Engineer: The target is Carrier domain-containing protein: MAQVTAVEAQQWLVEKIAHRLGVDPGAVSPEQYFDELDLDSTEALILAGEMENWLGFELGTTTLWYHPTIKDLAAHIAEESGQRATA

The starting nanobody, numbered sequentially, is: QVQLQESGGGLVEAGGSLRLSCLGSGLVFLLDAEGWFRQAPGKEREFVASIDLRTGTTNYADSVKGRFTISRDNAKNTVYLQMSSLKPEDTAVYYCAGKAYFQPTVWGQGTQVTVSS

In silico complex, binder last:
Amino acid sequence: MAQVTAVEAQQWLVEKIAHRLGVDPGAVSPEQYFDELDLDSTEALILAGEMENWLGFELGTTTLWYHPTIKDLAAHIAEESGQRATA
Amino acid sequence: QVQLQESGGGLVEAGGSLRLSCLGSGLVFLLDAEGWFRQAPGKEREFVASIDLRTGTTNYADSVKGRFTISRDNAKNTVYLQMSSLKPEDTAVYYCAGKAYFQPTVWGQGTQVTVSS
């Protein structure tokens, strides 16, 4: 399992969210709260599935209560990815 | 759409116990997790406990570990918070919450818990 950096995770999230919303990646701020996004339930489900496939592991839904922005989640993904790589 | 309805709050003496219930209705299968938050007057809403609906994994705030237990009855679409060894500082409005990935949190209306010394 390859490690994922915070920069890589943030870029991935910004690009995928922009794609799902149909907007330019520059319009998606890493400081935005996920609750402020206009993803409908189908798009949100697709995004969650793509993320877990990309990472190769599950994050758990309660993670978003603790890491509610793209930037916070990306940092958490990098930490989790690093822990799994050293195990 | 998902609707959450809390019940079971009330007045209890310090050291006592209460069980809160949260009944889900509507499209409850869209939720990936449920939990409890609380808000005392003049304070921010704070996390109390959660349960992951896919794995059953539970999490607790440090202030309630060992005293509160979250559980779920899938057949009844009901989440419970068993509260024991209650302290005056547990006094708050308790809110049931539901969460799905990348979606806004669904909140109940709240139920008052008051712990007297």

Analyst: All structures and effects on binding here are computed predictions, not measurements.

Engineer: The first design changes the nanobody's aspartate 32 to glutamate, phenylalanine 102 to methionine and threonine 105 to proline. Asp32 contacts target Thr61, Phe102 sits among target Phe34, Leu47 and Met51, and Thr105 hydrogen-bonds to target Trp65. What is the impact on binding?

Analyst: Predicted binding strength decreases, and the complex has no reliable placement. Losing the ring from that hydrophobic site may hurt, but the mutations can't be separated.

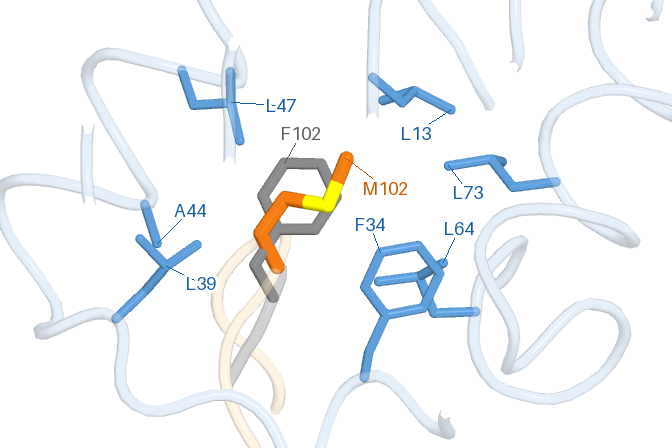
Phenylalanine 102 to methionine near target Phe34, Leu47 and Leu64, with the old side chain gray, the new orange and target residues blue. The close-ups each come from a single predicted structure, whose polar contacts are dashed; the discussion ignores those that don't recur across predictions.

Engineer: Back on the starting design, take serine 50 to glycine, lysine 99 to glutamine and phenylalanine 102 to tyrosine. Ser50 and Lys99 touch target Trp65, Lys99 salt-bridges to target Asp35, and Phe102 occupies the hydrophobic site. Does this raise binding?

Analyst: It doesn't; it lowers predicted binding, leaving the pose uncertain. Burying a hydroxyl among nonpolar side chains could be costly, though the other mutations may contribute.

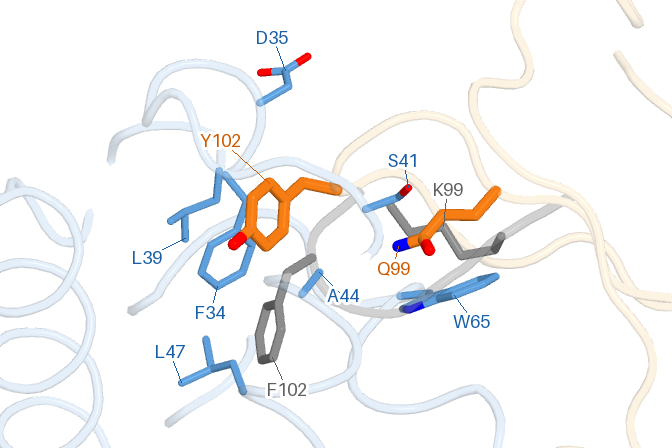
Phenylalanine 102 to tyrosine and lysine 99 to glutamine, with target Phe34, Asp35 and Trp65.

Engineer: Gln103 in CDR3 hydrogen-bonds to the backbone of target Leu39 and touches target Ala44. Does glutamine 103 to tryptophan make the binder stick better?

Analyst: No, predicted binding is worse, with no dependable pose. In this setting, the bulky ring may not make up for the glutamine's hydrogen bond.

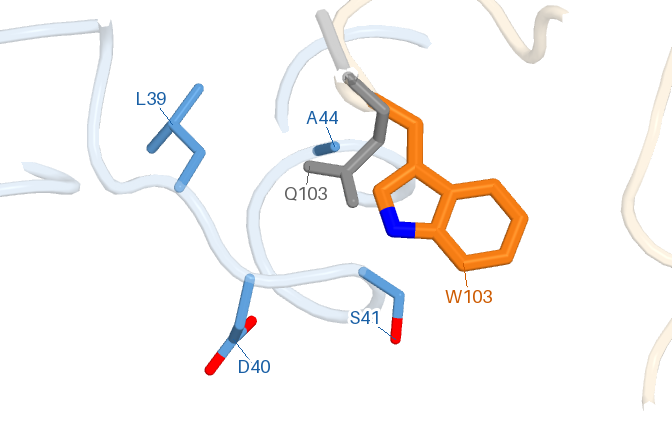
Glutamine 103 to tryptophan, with target Leu39, Asp40, Ser41 and Ala44.

Engineer: What does alanine 33 to aspartate do? This CDR1 alanine only grazes target Thr61 and Thr62.

Analyst: Predicted binding is essentially unaffected, so we keep the starting design. Asp33 hydrogen-bonds to target Thr61 and Trp65, but the binder's Thr105 loses its bond to Trp65 and other contacts shift, perhaps cancelling the gain.

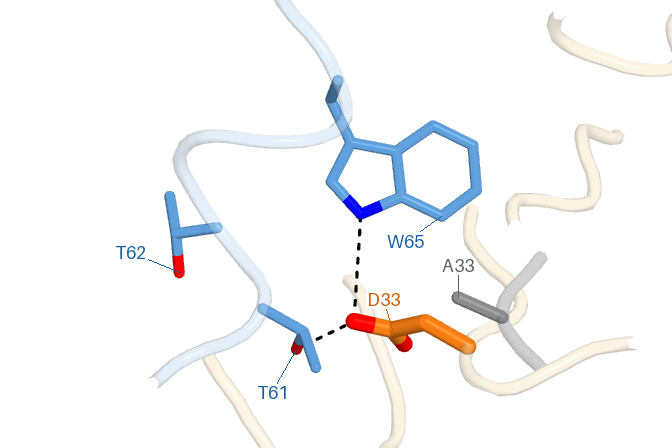
Alanine 33 to aspartate, with target Thr61, Thr62 and Trp65.

Engineer: Leu27 in CDR1 has no lasting target contact. Does leucine 27 to asparagine raise binding?

Analyst: It doesn't; predicted binding is flat, and the mutation isn't kept. Asn27 also stays clear of the target, which likely explains it, although the binder's Arg54 loses its salt bridge to target Glu52.

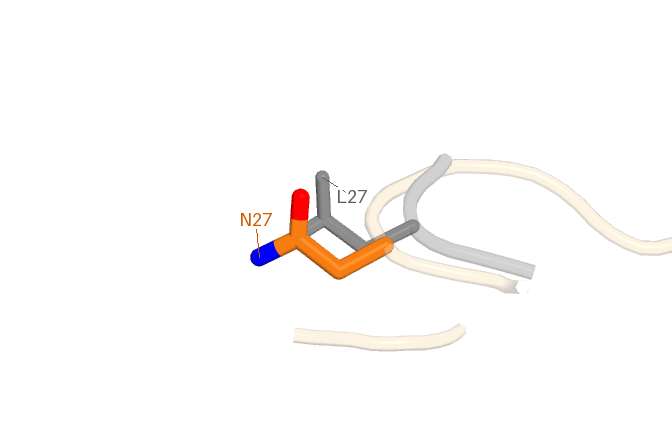
Leucine 27 to asparagine, with no target residue close enough to draw.

Engineer: Tyr101 in CDR3 lies against target Ala48, Met51, Thr61 and Leu64, hydrogen-bonding to target Glu52 and the Gly60 backbone. Does tyrosine 101 to phenylalanine help it stick?

Analyst: Yes, it improves predicted binding and becomes the best design so far. Phe101 gives up those hydrogen bonds and nestles against target Met51, Leu59 and Leu64, while the binder's Phe102 reaches target Leu13. This hydrophobic patch seems to prefer a ring without a hydroxyl.

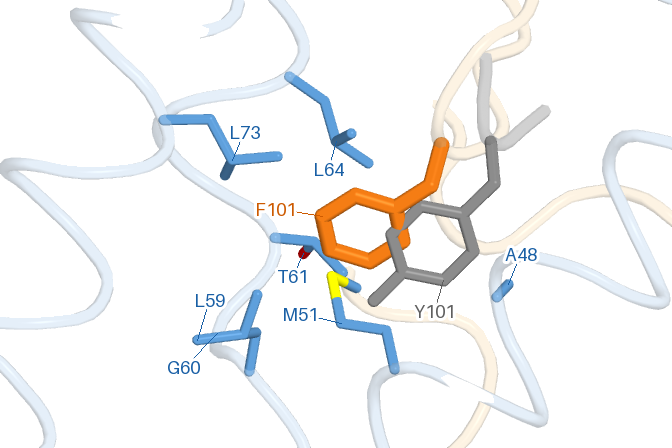
Tyrosine 101 to phenylalanine, with target Met51, Leu59, Gly60 and Leu64.

Engineer: On that design, what is the impact of aspartate 52 to glutamate with lysine 99 to valine? Asp52 in CDR2 hydrogen-bonds to target Thr61. Lys99 pairs with target Asp35 and touches target Leu64 and Trp65.

Analyst: Predicted binding strength increases, and both carry forward. The binder's Glu52 keeps the Thr61 bond. Val99 gives up the salt bridge but retains the nonpolar contacts, and Phe101 now reaches target Leu73. A compact side chain at 99 may let the loop settle closer, though neither mutation is tried alone.

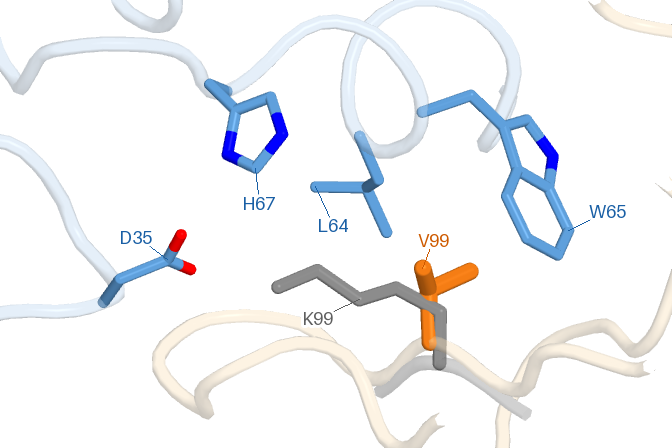
Lysine 99 to valine, with target Asp35, Leu64 and Trp65.

Engineer: Now add leucine 27 to asparagine, aspartate 32 to tyrosine and glutamine 103 to tryptophan. Leu27 is clear of the target, Asp32 brushes target Thr61, and Gln103 bonds to the target's Leu39 backbone. Does this raise binding?

Analyst: It does, by prediction, and all three stay. Tyr32 meets target Ala48, Trp103 lies across target Asp40, Ser41 and Ala44, and Asn27 skims Ser41. The binder's Arg54 also forms a salt bridge with target Glu52. Broader coverage of the target's helix may help. Trp103 alone hurts the starting design, so its effect may depend on its neighbours.

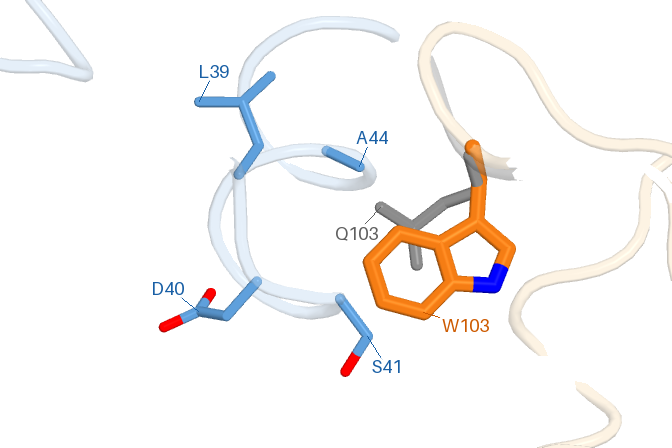
Glutamine 103 to tryptophan, with target Leu39, Asp40, Ser41 and Ala44.

Engineer: Do phenylalanine 29 to serine and alanine 33 to aspartate make that design stick better? Phe29 rests on target Leu45, and Ala33 on target Trp65.

Analyst: Yes, predicted binding improves, making this the best design so far. Ser29 nearly lets go of Leu45, while Asp33 hydrogen-bonds to target Thr61 and Trp65. The binder's Asn27 now bonds to target Ser41, and its Leu30 reaches target Ala44, though its Glu52 loses the Thr61 bond. CDR1 may be seating better, but Asp33 alone is neutral earlier, so credit stays with the pair.

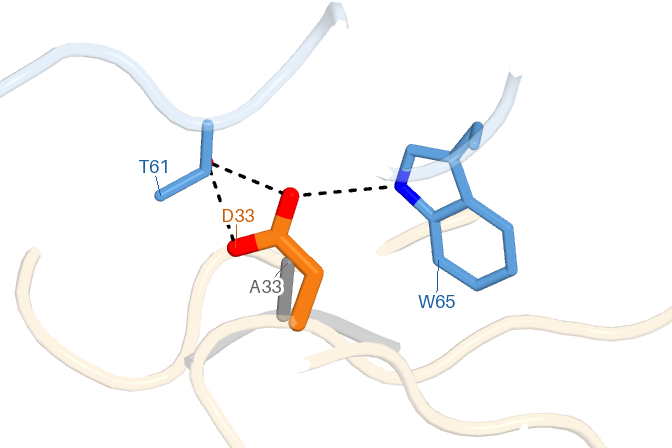
Alanine 33 to aspartate, with target Thr61 and Trp65.

Engineer: From there, what is the impact of glutamate 52 to aspartate, phenylalanine 101 to tyrosine and tryptophan 103 to leucine? The binder's Glu52 grazes target Thr61, Phe101 fills the patch around target Met51, and Trp103 covers target Asp40 and Ser41.

Analyst: Predicted binding strength decreases sharply. Asp52 bonds to target Thr61 and Tyr101 to the target's Gly60 backbone, but Leu103 misses Asp40, and Asn27 and Leu30 lose their recent gains. The result fits the earlier preference for phenylalanine at 101, without isolating it.

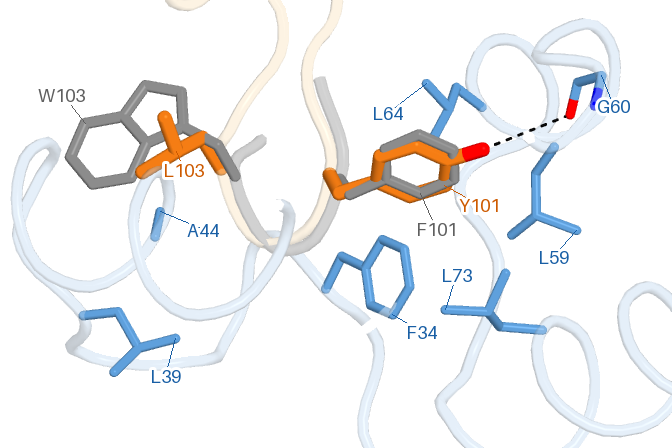
Phenylalanine 101 to tyrosine and tryptophan 103 to leucine, with target Ala44, Leu59, Gly60 and Leu64.

Engineer: Returning to the best design so far, do asparagine 27 to glutamate, tyrosine 32 to serine and alanine 97 to glycine raise binding? Asn27 bonds to target Ser41, Tyr32 touches target Ala48 and Thr61, and Ala97 touches target Trp65.

Analyst: They don't; they lower predicted binding greatly, and no trustworthy pose emerges. Serine and glycine remove contact surface, and glutamate adds charge near an acidic target. Any of these could be responsible.

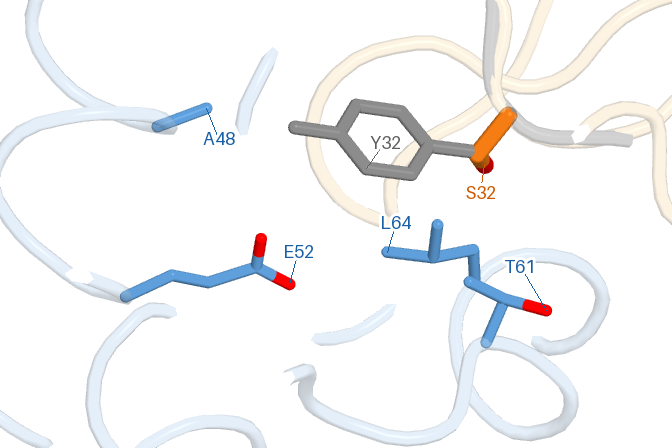
Tyrosine 32 to serine, overlaid on the earlier design's pose, with target Ala48, Glu52 and Thr61.

Engineer: Would it stick better with glutamate 34 to alanine, glycine 35 to glutamate and phenylalanine 101 to histidine? The binder's Glu34 and Gly35 skim target Trp65, and Phe101 contacts target Met51, Leu59 and Leu64.

Analyst: No, predicted binding is much worse, and the placement is unreliable. Histidine may be too polar for that patch, or glutamate may crowd Trp65.

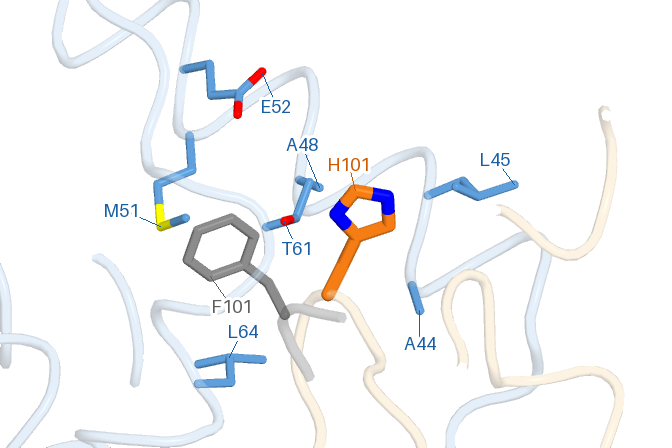
Phenylalanine 101 to histidine, with target Ala48, Met51 and Leu64.

Engineer: What do arginine 54 to tryptophan and tryptophan 103 to leucine do? Arg54 in CDR2 salt-bridges to target Glu52 and Glu58 and bonds to the target's Leu59 backbone. Trp103 covers target Asp40 and Ser41.

Analyst: Predicted binding strength decreases steeply. Trp54 finds no stable contact, and Leu103 touches target Ser41 and Ala44. Losing the charge pairing is a plausible cause, but Asn27 and Leu30 shed the same contacts as in the other Leu103 design, so position 103 may matter too.

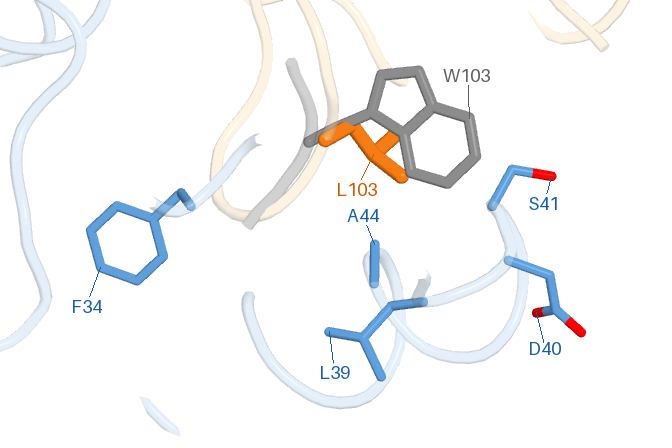
Tryptophan 103 to leucine, with target Asp40, Ser41 and Ala44.

Engineer: Do aspartate 33 to alanine and phenylalanine 101 to leucine raise binding? Asp33 bonds to target Thr61 and Trp65, and Phe101 spans the patch from target Ala48 to Leu73.

Analyst: They don't; predicted binding falls a long way, with no credible pose. Alanine can't make those hydrogen bonds and leucine offers less surface, but this pair can't show which matters.

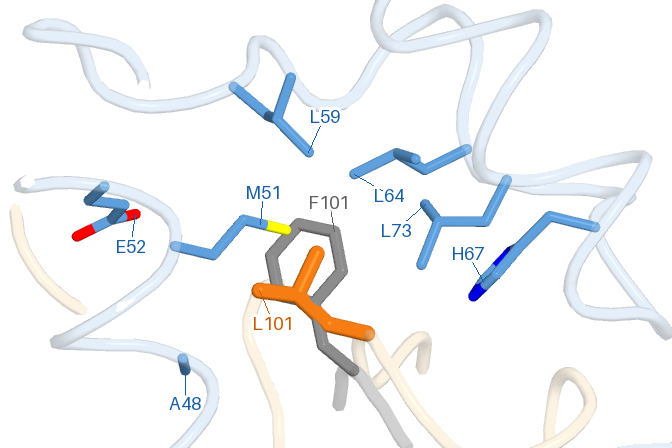
Phenylalanine 101 to leucine, with target Met51, Leu59, Leu64 and Leu73.

Engineer: The binder's Gly35 only brushes target Trp65. Does glycine 35 to serine make it stick better?

Analyst: No, it makes predicted binding far worse, and the pose is unresolved. So light a contact doesn't explain that. Glycine may leave room for Trp65 or preserve the local fold, which would also fit the design with glutamate here.

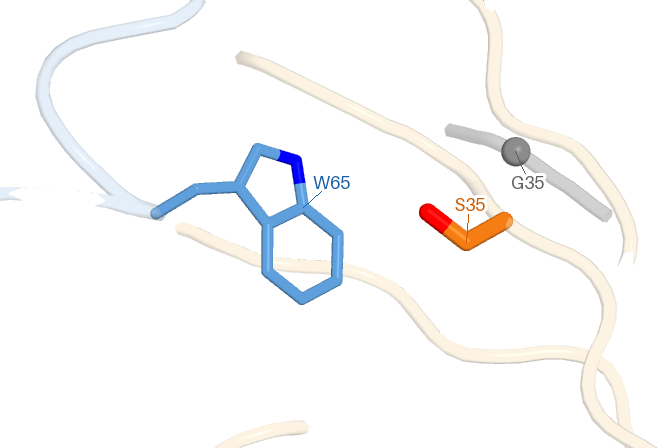
Glycine 35 to serine, with target Trp65.

Engineer: What is the impact of leucine 30 to arginine? This CDR1 leucine lies against target Ser41, Ala44 and Leu45.

Analyst: Predicted binding strength decreases heavily, with no convincing placement. Although the target is acidic overall, this stretch of helix is largely nonpolar and probably accommodates a long, charged side chain poorly.

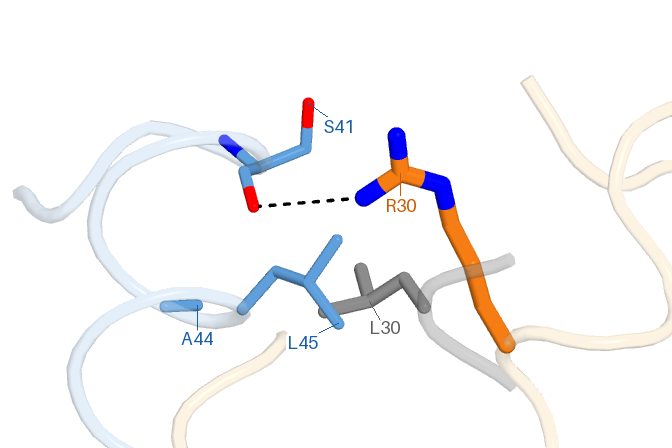
Leucine 30 to arginine, with target Ser41, Ala44 and Leu45.

Engineer: Does phenylalanine 101 to leucine raise binding by itself? The ring touches target Ala48, Met51, Leu59, Thr61, Leu64 and Leu73.

Analyst: It doesn't; it lowers predicted binding drastically and leaves the pose in doubt. This mutation alone could therefore account for the drop when paired with Ala33. Hydrophobicity seems insufficient without the broad, flat ring.

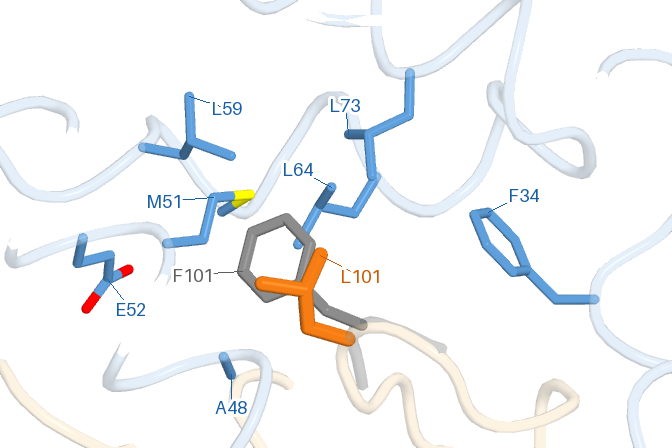
Phenylalanine 101 to leucine, with target Ala48, Met51, Leu59 and Leu73.

Engineer: Do glycine 98 to threonine and phenylalanine 101 to tryptophan help it stick? Gly98 in CDR3 grazes target Trp65, and Phe101 occupies that same patch.

Analyst: No, predicted binding is much worse, with no settled pose. Tryptophan may be too large, or threonine may distort the loop.

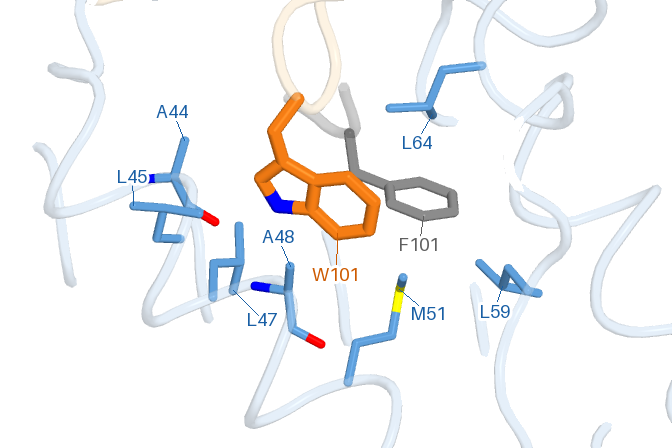
Phenylalanine 101 to tryptophan, with target Ala48, Met51, Leu59 and Leu64.

Engineer: What does phenylalanine 102 to leucine do? Phe102 sits in a pocket that includes target Leu13, Ile17, Phe34, Leu37, Leu47, Met51 and Leu73.

Analyst: Predicted binding strength decreases severely, and the pose is unreliable. Leucine probably underfills the pocket. The designs carrying methionine or tyrosine here also fare worse, consistent with a need for a nonpolar ring.

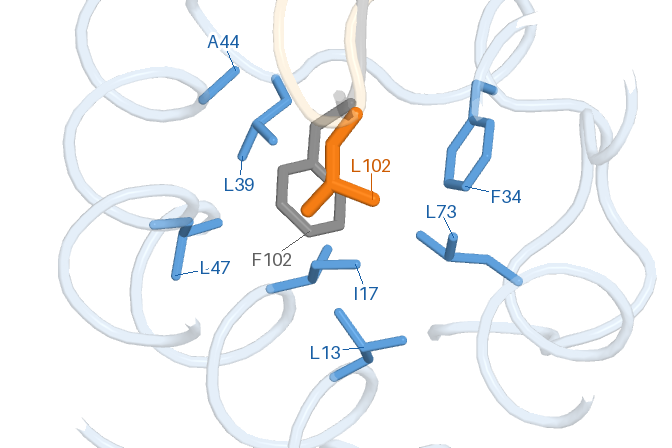
Phenylalanine 102 to leucine, with target Leu13, Ile17, Phe34 and Leu47.

Engineer: Which design is best overall, and what does this target want?

Analyst: The best carries Asn27, Ser29, Tyr32, Asp33, Glu52, Val99, Phe101 and Trp103. It is predicted to bind far better than the start, with a confidently modelled interface: QVQLQESGGGLVEAGGSLRLSCLGSGNVSLLYDEGWFRQAPGKEREFVASIELRTGTTNYADSVKGRFTISRDNAKNTVYLQMSSLKPEDTAVYYCAGVAFFWPTVWGQGTQVTVSS

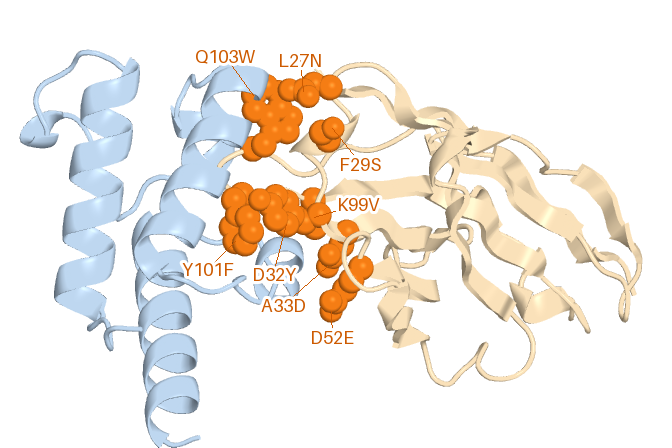
The final complex, with the target pale blue, the binder pale orange and side chains that differ from the start as orange spheres.

Analyst: The predictions favor a core of two CDR3 phenylalanines: Phe102 in the pocket between the target's helices, and Phe101 against target Met51, Leu59 and Leu64. They also favor the binder's hydrophobic Leu30 against target Ala44 and Leu45, and its Gly35 beside target Trp65.

Other preferences rest on combined mutations and are less certain. They are compact Val99 and hydrogen-bonding Asp33 at target Trp65, aromatic Tyr32 and Trp103 along the target's Ser41 to Ala48 helix, polar Asn27 at target Ser41, and positive Arg54 facing target Glu52 and Glu58.

The predictions argue against leucine at binder position 101 or 102, a hydroxyl on the ring at 101, arginine at 30 and even a small side chain at 35. Extra hydrogen bonds alone don't reliably improve predicted binding; a close nonpolar fit appears to matter more.